A tyrosine on a helix of the DUF4864 domain-containing protein from Marinobacter mobilis marks the site studied here. It sits between a methionine on the same helix and a neighboring strand, and a 122-residue nanobody is modelled against all three. Every structure and every effect on binding described here comes from computation, with nothing measured.

Target sequence: MPLARTLIPLLLVTTLLMPAGSRAEPSVGLVLPDRQAVHTQTSDFMARVASNQVEAAYQQLRPFLGVASEPFDQSAREADAYFQMVTGQVGQPLASVHLHSDGIGEHFYRETWLQKFNTAAIAWTLTFYRPHDDWKLVGVSYSTDLDALYQPQ

Starting nanobody: QVQLQESGGGLVQAGGSLRLSCAAAGRTSGIFFVGWFRQAPGKEREFVGTMDMKDGSTYYADSVKGRFIISRDNAKNTVYLQMNSLKPEDTAVYYCAAAVEGSGGESPRIYWGQGTQVTVSS

Co-folded model of the target and the binder:
Amino acid sequence: MPLARTLIPLLLVTTLLMPAGSRAEPSVGLVLPDRQAVHTQTSDFMARVASNQVEAAYQQLRPFLGVASEPFDQSAREADAYFQMVTGQVGQPLASVHLHSDGIGEHFYRETWLQKFNTAAIAWTLTFYRPHDDWKLVGVSYSTDLDALYQPQ
Amino acid sequence: QVQLQESGGGLVQAGGSLRLSCAAAGRTSGIFFVGWFRQAPGKEREFVGTMDMKDGSTYYADSVKGRFIISRDNAKNTVYLQMNSLKPEDTAVYYCAAAVEGSGGESPRIYWGQGTQVTVSS
Repeated sequence: MPLARTLIPLLLVTTLLMPAGSRAEPSVGLVLPDRQAVHTQTSDFMARVASNQVEAAYQQLRPFLGVASEPFDQSAREADAYFQMVTGQVGQPLASVHLHSDGIGEHFYRETWLQKFNTAAIAWTLTFYRPHDDWKLVGVSYSTDLDALYQPQ
Repeated sequence: QVQLQESGGGLVQAGGSLRLSCAAAGRTSGIFFVGWFRQAPGKEREFVGTMDMKDGSTYYADSVKGRFIISRDNAKNTVYLQMNSLKPEDTAVYYCAAAVEGSGGESPRIYWGQGTQVTVSS
């Protein structure tokens, strides 16, 4: 028997209590226990990149860093400025597309994505390392040199 | 490395004009975009315009389009921002930025100048 249509009264009370319980404090030590958890984060990152929110995309990944935060924060600022200049030349991003994933055993995991524009494309590479049980972000890069994408994986 | 130095900022009345310069030094052969950004007190940094250094094509933010013109002098390694019909809302610190190609598949690098103040009085 379908159970439906009795949820209307609960929505008014719940919405008043939807606080920022998961408020984004600058915390480290958030965990990515498996590749699916990683892919959820990289998908969210690429969605923000496709919305021209590059610095915000980097900040979303920042809690999972396995490397020093200051070089990462500098890279975020540089990417944001670069994509504002790129968008001026090639227009707004149209979409992002996951191309493939690659791994080195249970130690490294890398995703390659394509950010599409009307007259150009940019490849993004996100690299994770598993020093113990959890995946840590160790690299984010992008390039207009797409020759590497033609190589067999 | 690349070093950038802005100059030409100052105080100007609304409706006036001002030209900023961005002189580049160091390893400039890898620069492929030069852009202008600005930041007013209490606001986020705002994109102003950019030049593709390969072909000289330019692009501008809507708020300045038709009033601001980017040009260059390659012999001096200098990019200019000609600002016309200035408005009080153009008051900001103006920064130039140079995008330099990364090596070995690395991401491009951005180098920034120190900024120059532009104040437009009403």

Numbering runs sequentially along each chain and follows no antibody scheme. That tyrosine is the target's Y82, and the methionine is M85. At the start, the nanobody's CDR1 and CDR3 loops gather around Y82, its framework covers A81, Q84 and M85, and CDR2 meets G88 and Q89. CDR3 also reaches the target's strand at Y142. Each candidate is made from the parent sequence, the best design so far, and compared with it.

## Candidate 1: position 110

The change I110->Y replaces a CDR3 isoleucine that packs against the target's Y82. It is computed to be strongly unfavorable. The model cannot place this nanobody with confidence, so no new contacts can be described. A long, rigid ring may not fit beside the helix.

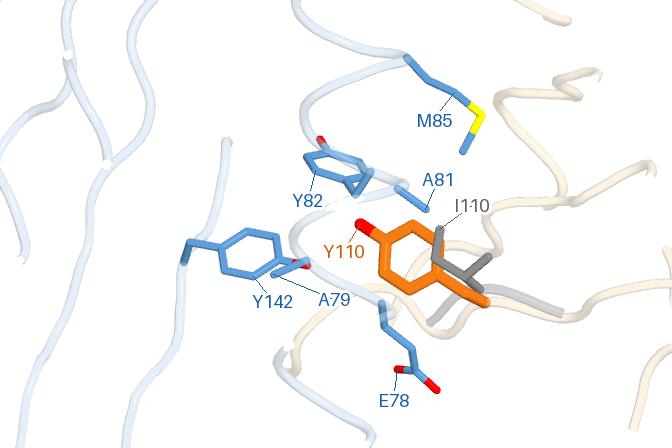
I110->Y near the target's E78, A81, Y82 and M85, with the old side chain gray, the new one orange and target residues blue. Throughout, dashed lines are the polar contacts of just the one model drawn; a bond that most other predictions lack is treated as absent in the text.

## Candidate 2: positions 50, 107 and 108

Here T50->Y in CDR2 accompanies S107->Y and P108->L in CDR3. T50 rests on the target's M85 and Q89, S107 touches Y142 and hydrogen-bonds to its backbone, and P108 lies against both Y82 and Y142.

This candidate is far less likely to bind, by the model. No reliable pose emerges. All three side chains grow at existing contacts, so crowding is plausible, though no single change can be blamed.

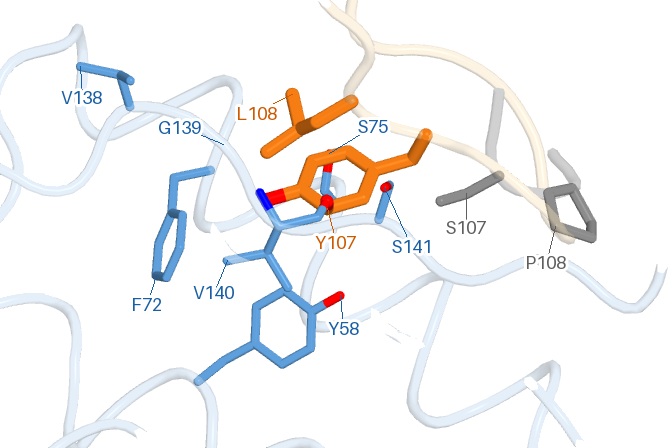
S107->Y and P108->L with the target's F72, S75 and V138 to S141.

## Candidate 3: position 30

G30->S alters a CDR1 glycine that has no lasting contact with the target. The result is a better predicted binder, and it becomes the parent sequence. Serine makes no lasting contact either, so the interface does not explain the gain. It might restrict a flexible loop, since serine allows fewer backbone shapes than glycine.

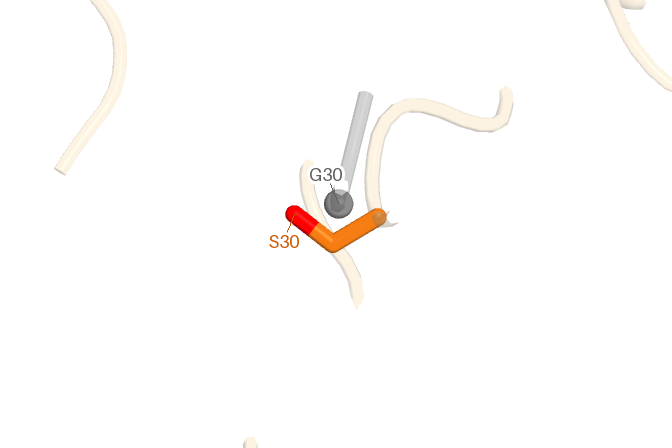
G30->S, with no target residue near enough to be drawn.

## Candidate 4: position 107

S107->V puts a branched, nonpolar side chain where serine meets the target's Y142 and bonds to its backbone. The candidate is far inferior by the score. Valine lies against S141 and Y142 and has no hydroxyl to make the bond. Its extra width probably suits this close approach to the strand poorly.

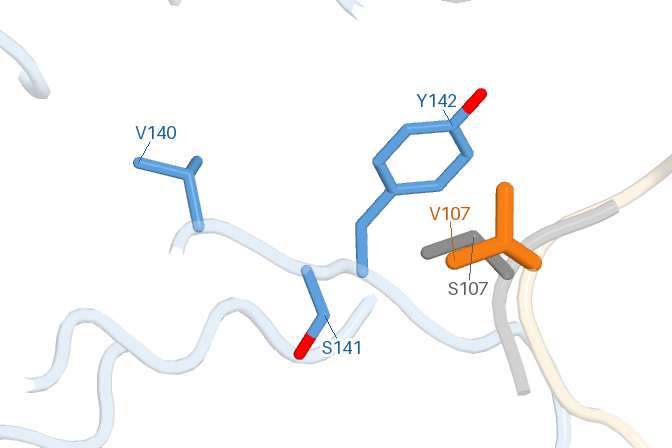
S107->V beside the target's V140, S141 and Y142.

## Candidate 5: position 110

In the parent sequence, I110 contacts the target's E78 and Y82. The change I110->L keeps its size but moves the branch one carbon farther from the backbone.

This is predicted to be advantageous, and L110 is carried forward. The nanobody settles into a shifted pose, with leucine touching A81 and M85 as well as E78 and Y82, while its framework residue W112 gains a hydrogen bond to E78. Leucine's shape seems to follow this largely nonpolar helix face more closely.

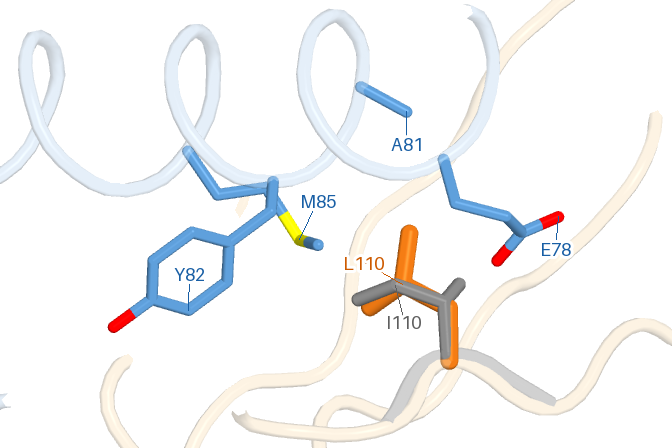
I110->L against the target's E78, A81, Y82 and M85.

## Candidate 6: position 35

G35->K gives a long, charged side chain to a CDR1 position that only grazes the target's M85. The model rates the candidate as much less likely to bind and finds no dependable pose. Lysine may lack room here, and burying its charge near a methionine would be costly.

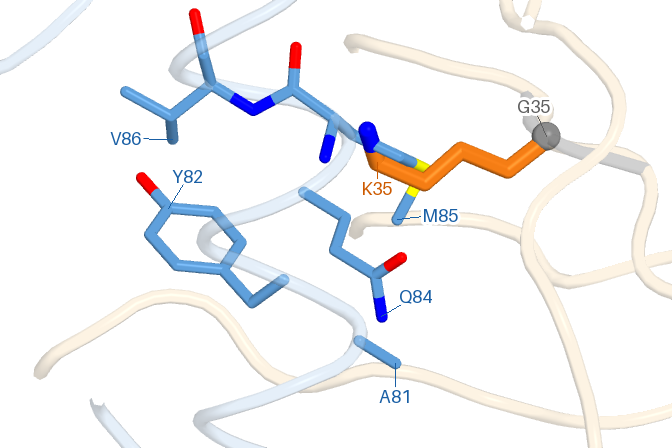
G35->K near the target's A81, Y82, Q84, M85 and V86.

## Candidate 7: position 105

The CDR3 glycine replaced in G105->R makes only faint contact with the target's S143. Arginine is predicted to be tolerated, with no clear gain, so the parent sequence stays.

In an altered pose, R105 hydrogen-bonds to the target's T112 and Q153. The nanobody's G104 and S107 also gain bonds through their backbones, to S143 and Y142 respectively. However, R105 sits near the target's R110, and repulsion between the positive charges may offset these additions.

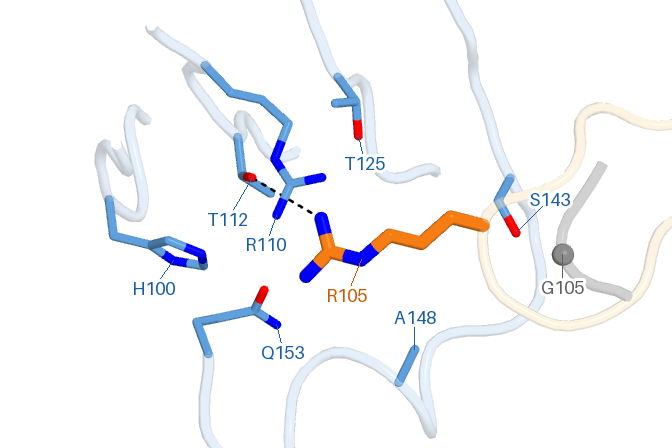
G105->R among the target's R110, T112, S143 and Q153.

## Candidate 8: position 107

With S107->W, the largest side chain replaces the serine bonded to the target's Y142 backbone. The change is predicted to be severely damaging. Tryptophan lies on S75, V140 and S141, the Y142 bond disappears, and in the displaced pose the nanobody's L110 loses M85. Making room for the ring appears to disturb packing elsewhere.

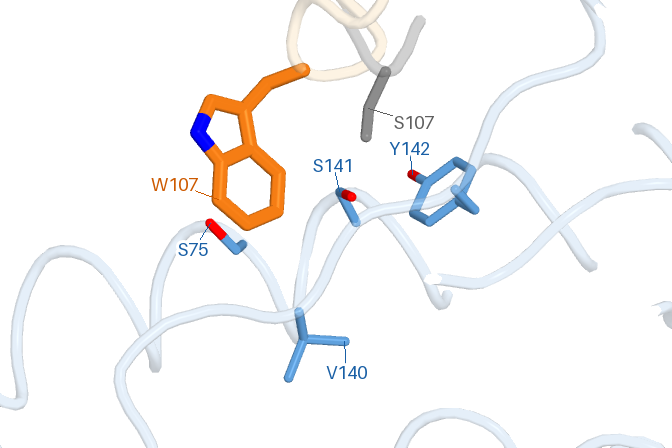
S107->W with the target's S75, V140, S141 and Y142.

## Candidate 9: positions 32, 34 and 110

This candidate combines F32->M and V34->I in CDR1 with L110->T. F32 contacts the target's P2 and Y82, V34 brushes M85, and L110 covers E78, A81, Y82 and M85.

It is a poorer predicted binder. The pose moves, M32 keeps only Y82, and I34 still just brushes M85. The shorter, more polar T110 hardly reaches E78, Y82 and M85. Thinner helix packing is a likely cause, but the three effects cannot be separated.

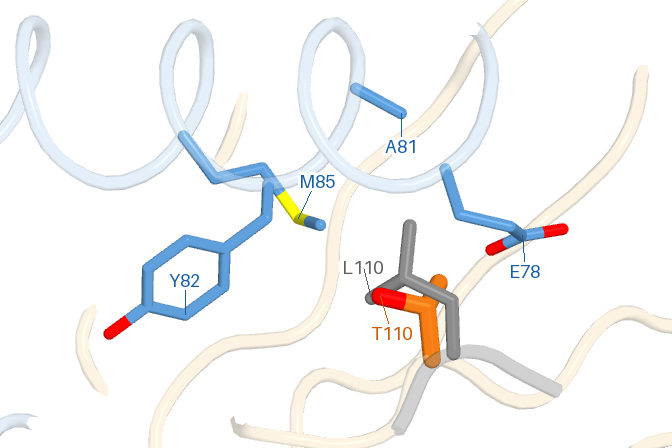
L110->T facing the target's E78, A81, Y82 and M85.

## Candidate 10: position 104

G104->P stiffens CDR3 at a glycine with no persistent target contact. The change is computed to be roughly neutral and is not kept. The pose shifts and proline just skims the target's D145, suggesting that this part of the loop contributes little directly.

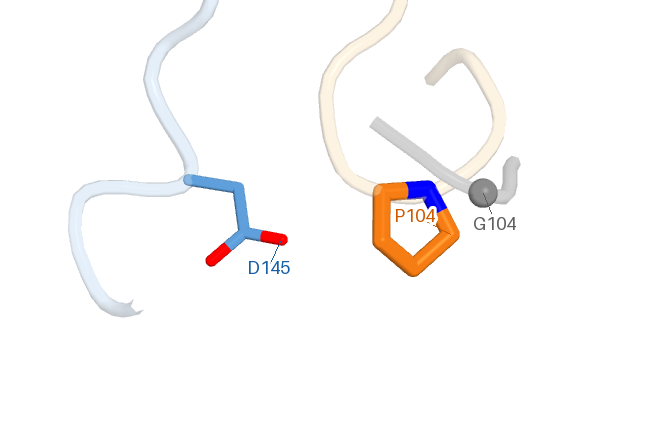
G104->P near the target's D145.

## Candidate 11: position 107

S107->F sets a nonpolar ring in place of the serine that touches and bonds to the target's Y142. By the score, this candidate is greatly inferior. Phenylalanine packs only against S141, the nanobody moves, and its L110 again loses M85. The resemblance to tryptophan suggests that bulk here pushes CDR3 out of place.

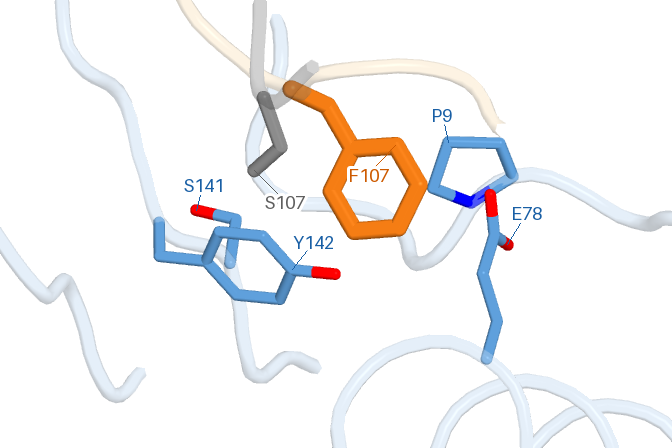
S107->F with the target's P9, E78, S141 and Y142.

## Candidate 12: positions 33, 52 and 54

F33->V in CDR1 comes with D52->S and K54->Y in CDR2. F33 spans the target's M85, V86 and Q89, D52 touches Q89, and K54 has no regular partner.

Together they are predicted to be tolerated without benefit, and none is kept. V33 retains only M85, S52 stays on Q89, and Y54 finds no partner either. As the pose adjusts, the nanobody's T50 bonds to the M85 backbone and its A97 packs against M85, perhaps compensating for the lost ring.

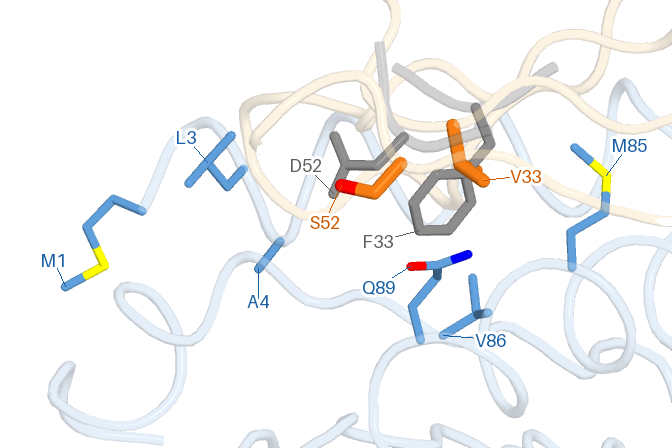
F33->V and D52->S near the target's M85, V86 and Q89.

## Candidate 13: position 57

S57->K lengthens a CDR2 residue that hydrogen-bonds to the target's Q89. The candidate is about as likely to bind as the parent sequence, by the model, and is set aside. K57 bonds to Q89 through its own backbone and also bonds to the backbone of Q89, while the nanobody's F33 gains contact with Y82. One polar arrangement seems to substitute for another.

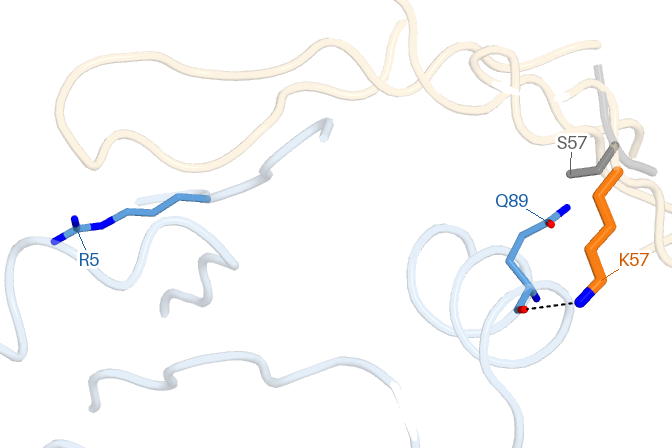
S57->K with the target's R5 and Q89.

## Candidate 14: position 110

L110->R brings a positive charge to the leucine's place against the target's E78, A81, Y82 and M85. This is computed to be highly unfavorable, and the pose becomes uncertain. Although E78 could in principle pair with arginine, the rest of the patch is largely nonpolar and probably accommodates its length and charge badly.

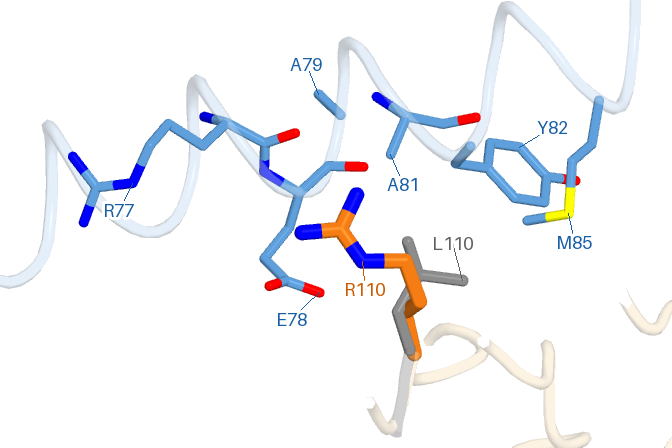
L110->R near the target's R77, E78, A81, Y82 and M85.

## Candidate 15: position 106

E106->L removes a negative charge from CDR3, where glutamate lightly touches the target's Y142 and S143. A poorer predicted binder results. Leucine makes the same faint contacts, but the pose changes and the nanobody's W112 loses its bond to E78. The cost may be indirect, as the local contacts do not account for it.

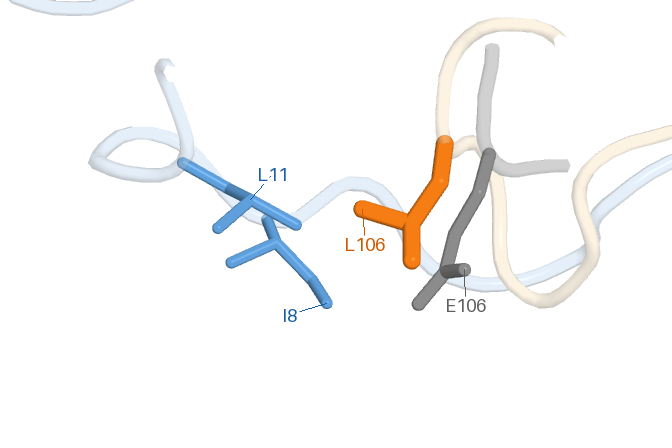
E106->L with the target's I8 and L11.

## Candidate 16: position 107

S107->G strips away the side chain at the contact with the target's Y142, where serine bonds to the backbone. The effect is computed to be about neutral, and serine is retained. In a shifted pose, glycine only grazes Y142 and S143, and the bond is gone. Since glycine is tolerated where valine and the rings are not, small size appears to matter more than this hydrogen bond.

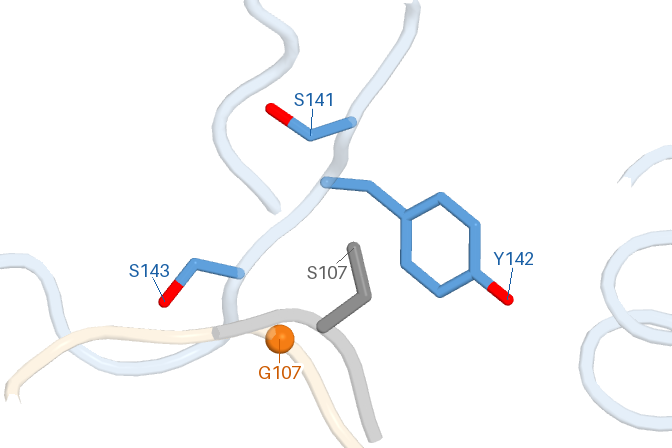
S107->G beside the target's S141, Y142 and S143.

## Candidate 17: positions 32, 33 and 57

The changes are F32->Y and F33->L in CDR1, plus S57->N in CDR2. F32 touches the target's P2 and Y82, F33 covers M85, V86 and Q89, and S57 bonds to Q89.

The combination is superior by the score and becomes the parent sequence. With the pose shifted, Y32 both packs against and hydrogen-bonds to Y82, L33 touches only Q89, and N57 bonds to Q89 through its backbone as well as its side chain. The added bonds may outweigh the reduced packing, but no change can be credited alone.

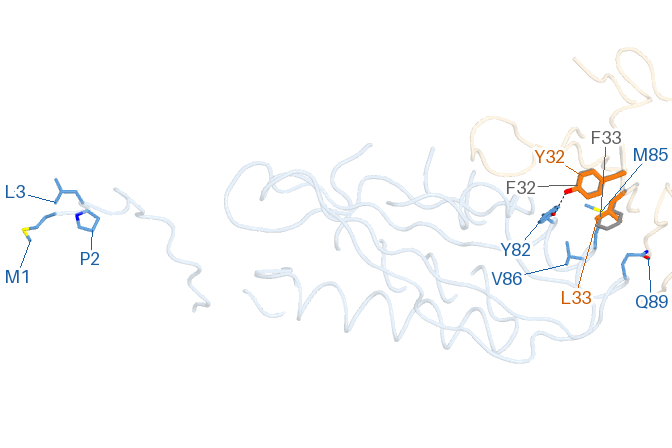
F32->Y and F33->L near the target's P2, Y82, M85, V86 and Q89.

## What the target asks of a binder

The best design overall is candidate 17, which carries G30->S, F32->Y, F33->L, S57->N and I110->L. It is a far better predicted binder than the starting nanobody, and its interface is modelled with confidence.

Final nanobody: QVQLQESGGGLVQAGGSLRLSCAAAGRTSSIYLVGWFRQAPGKEREFVGTMDMKDGNTYYADSVKGRFIISRDNAKNTVYLQMNSLKPEDTAVYYCAAAVEGSGGESPRLYWGQGTQVTVSS

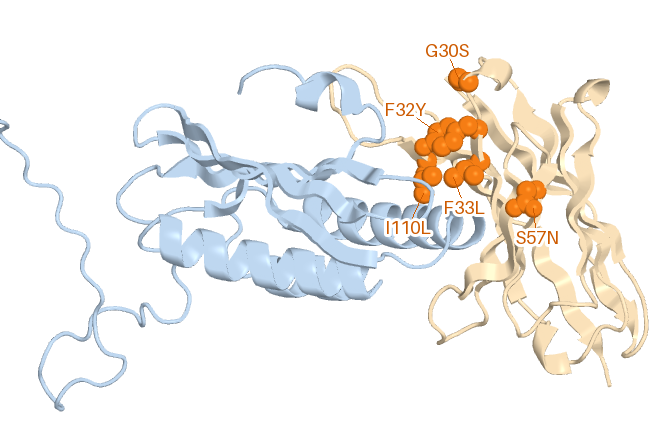
The final complex, with the target pale blue, the nanobody pale orange and the side chains that differ from the start as orange spheres.

The predictions favor close, nonpolar packing over the target's A81, Y82 and M85. The nanobody's F37, F47, A99, P108 and W112 share this work with position 110, where leucine does best among the residues tried. At position 32, the best design has an aromatic ring that also hydrogen-bonds to Y82.

Polar contacts surround that core. The nanobody's N57 bonds to the target's Q89, W112 to E78, R45 to the backbone of R77, and E101 to T144. Against the target's Y142, the predictions favor a very small residue at position 107, either serine or glycine. Away from the interface, they prefer serine to glycine at position 30.

They disfavor branched or aromatic side chains at 107, tyrosine or arginine at 110, lysine at 35 and leucine at 106. Positions 104 and 105 accept the changes tried without a predicted gain. On this target, the model favors side chains that fit the available space over larger ones that merely reach more residues.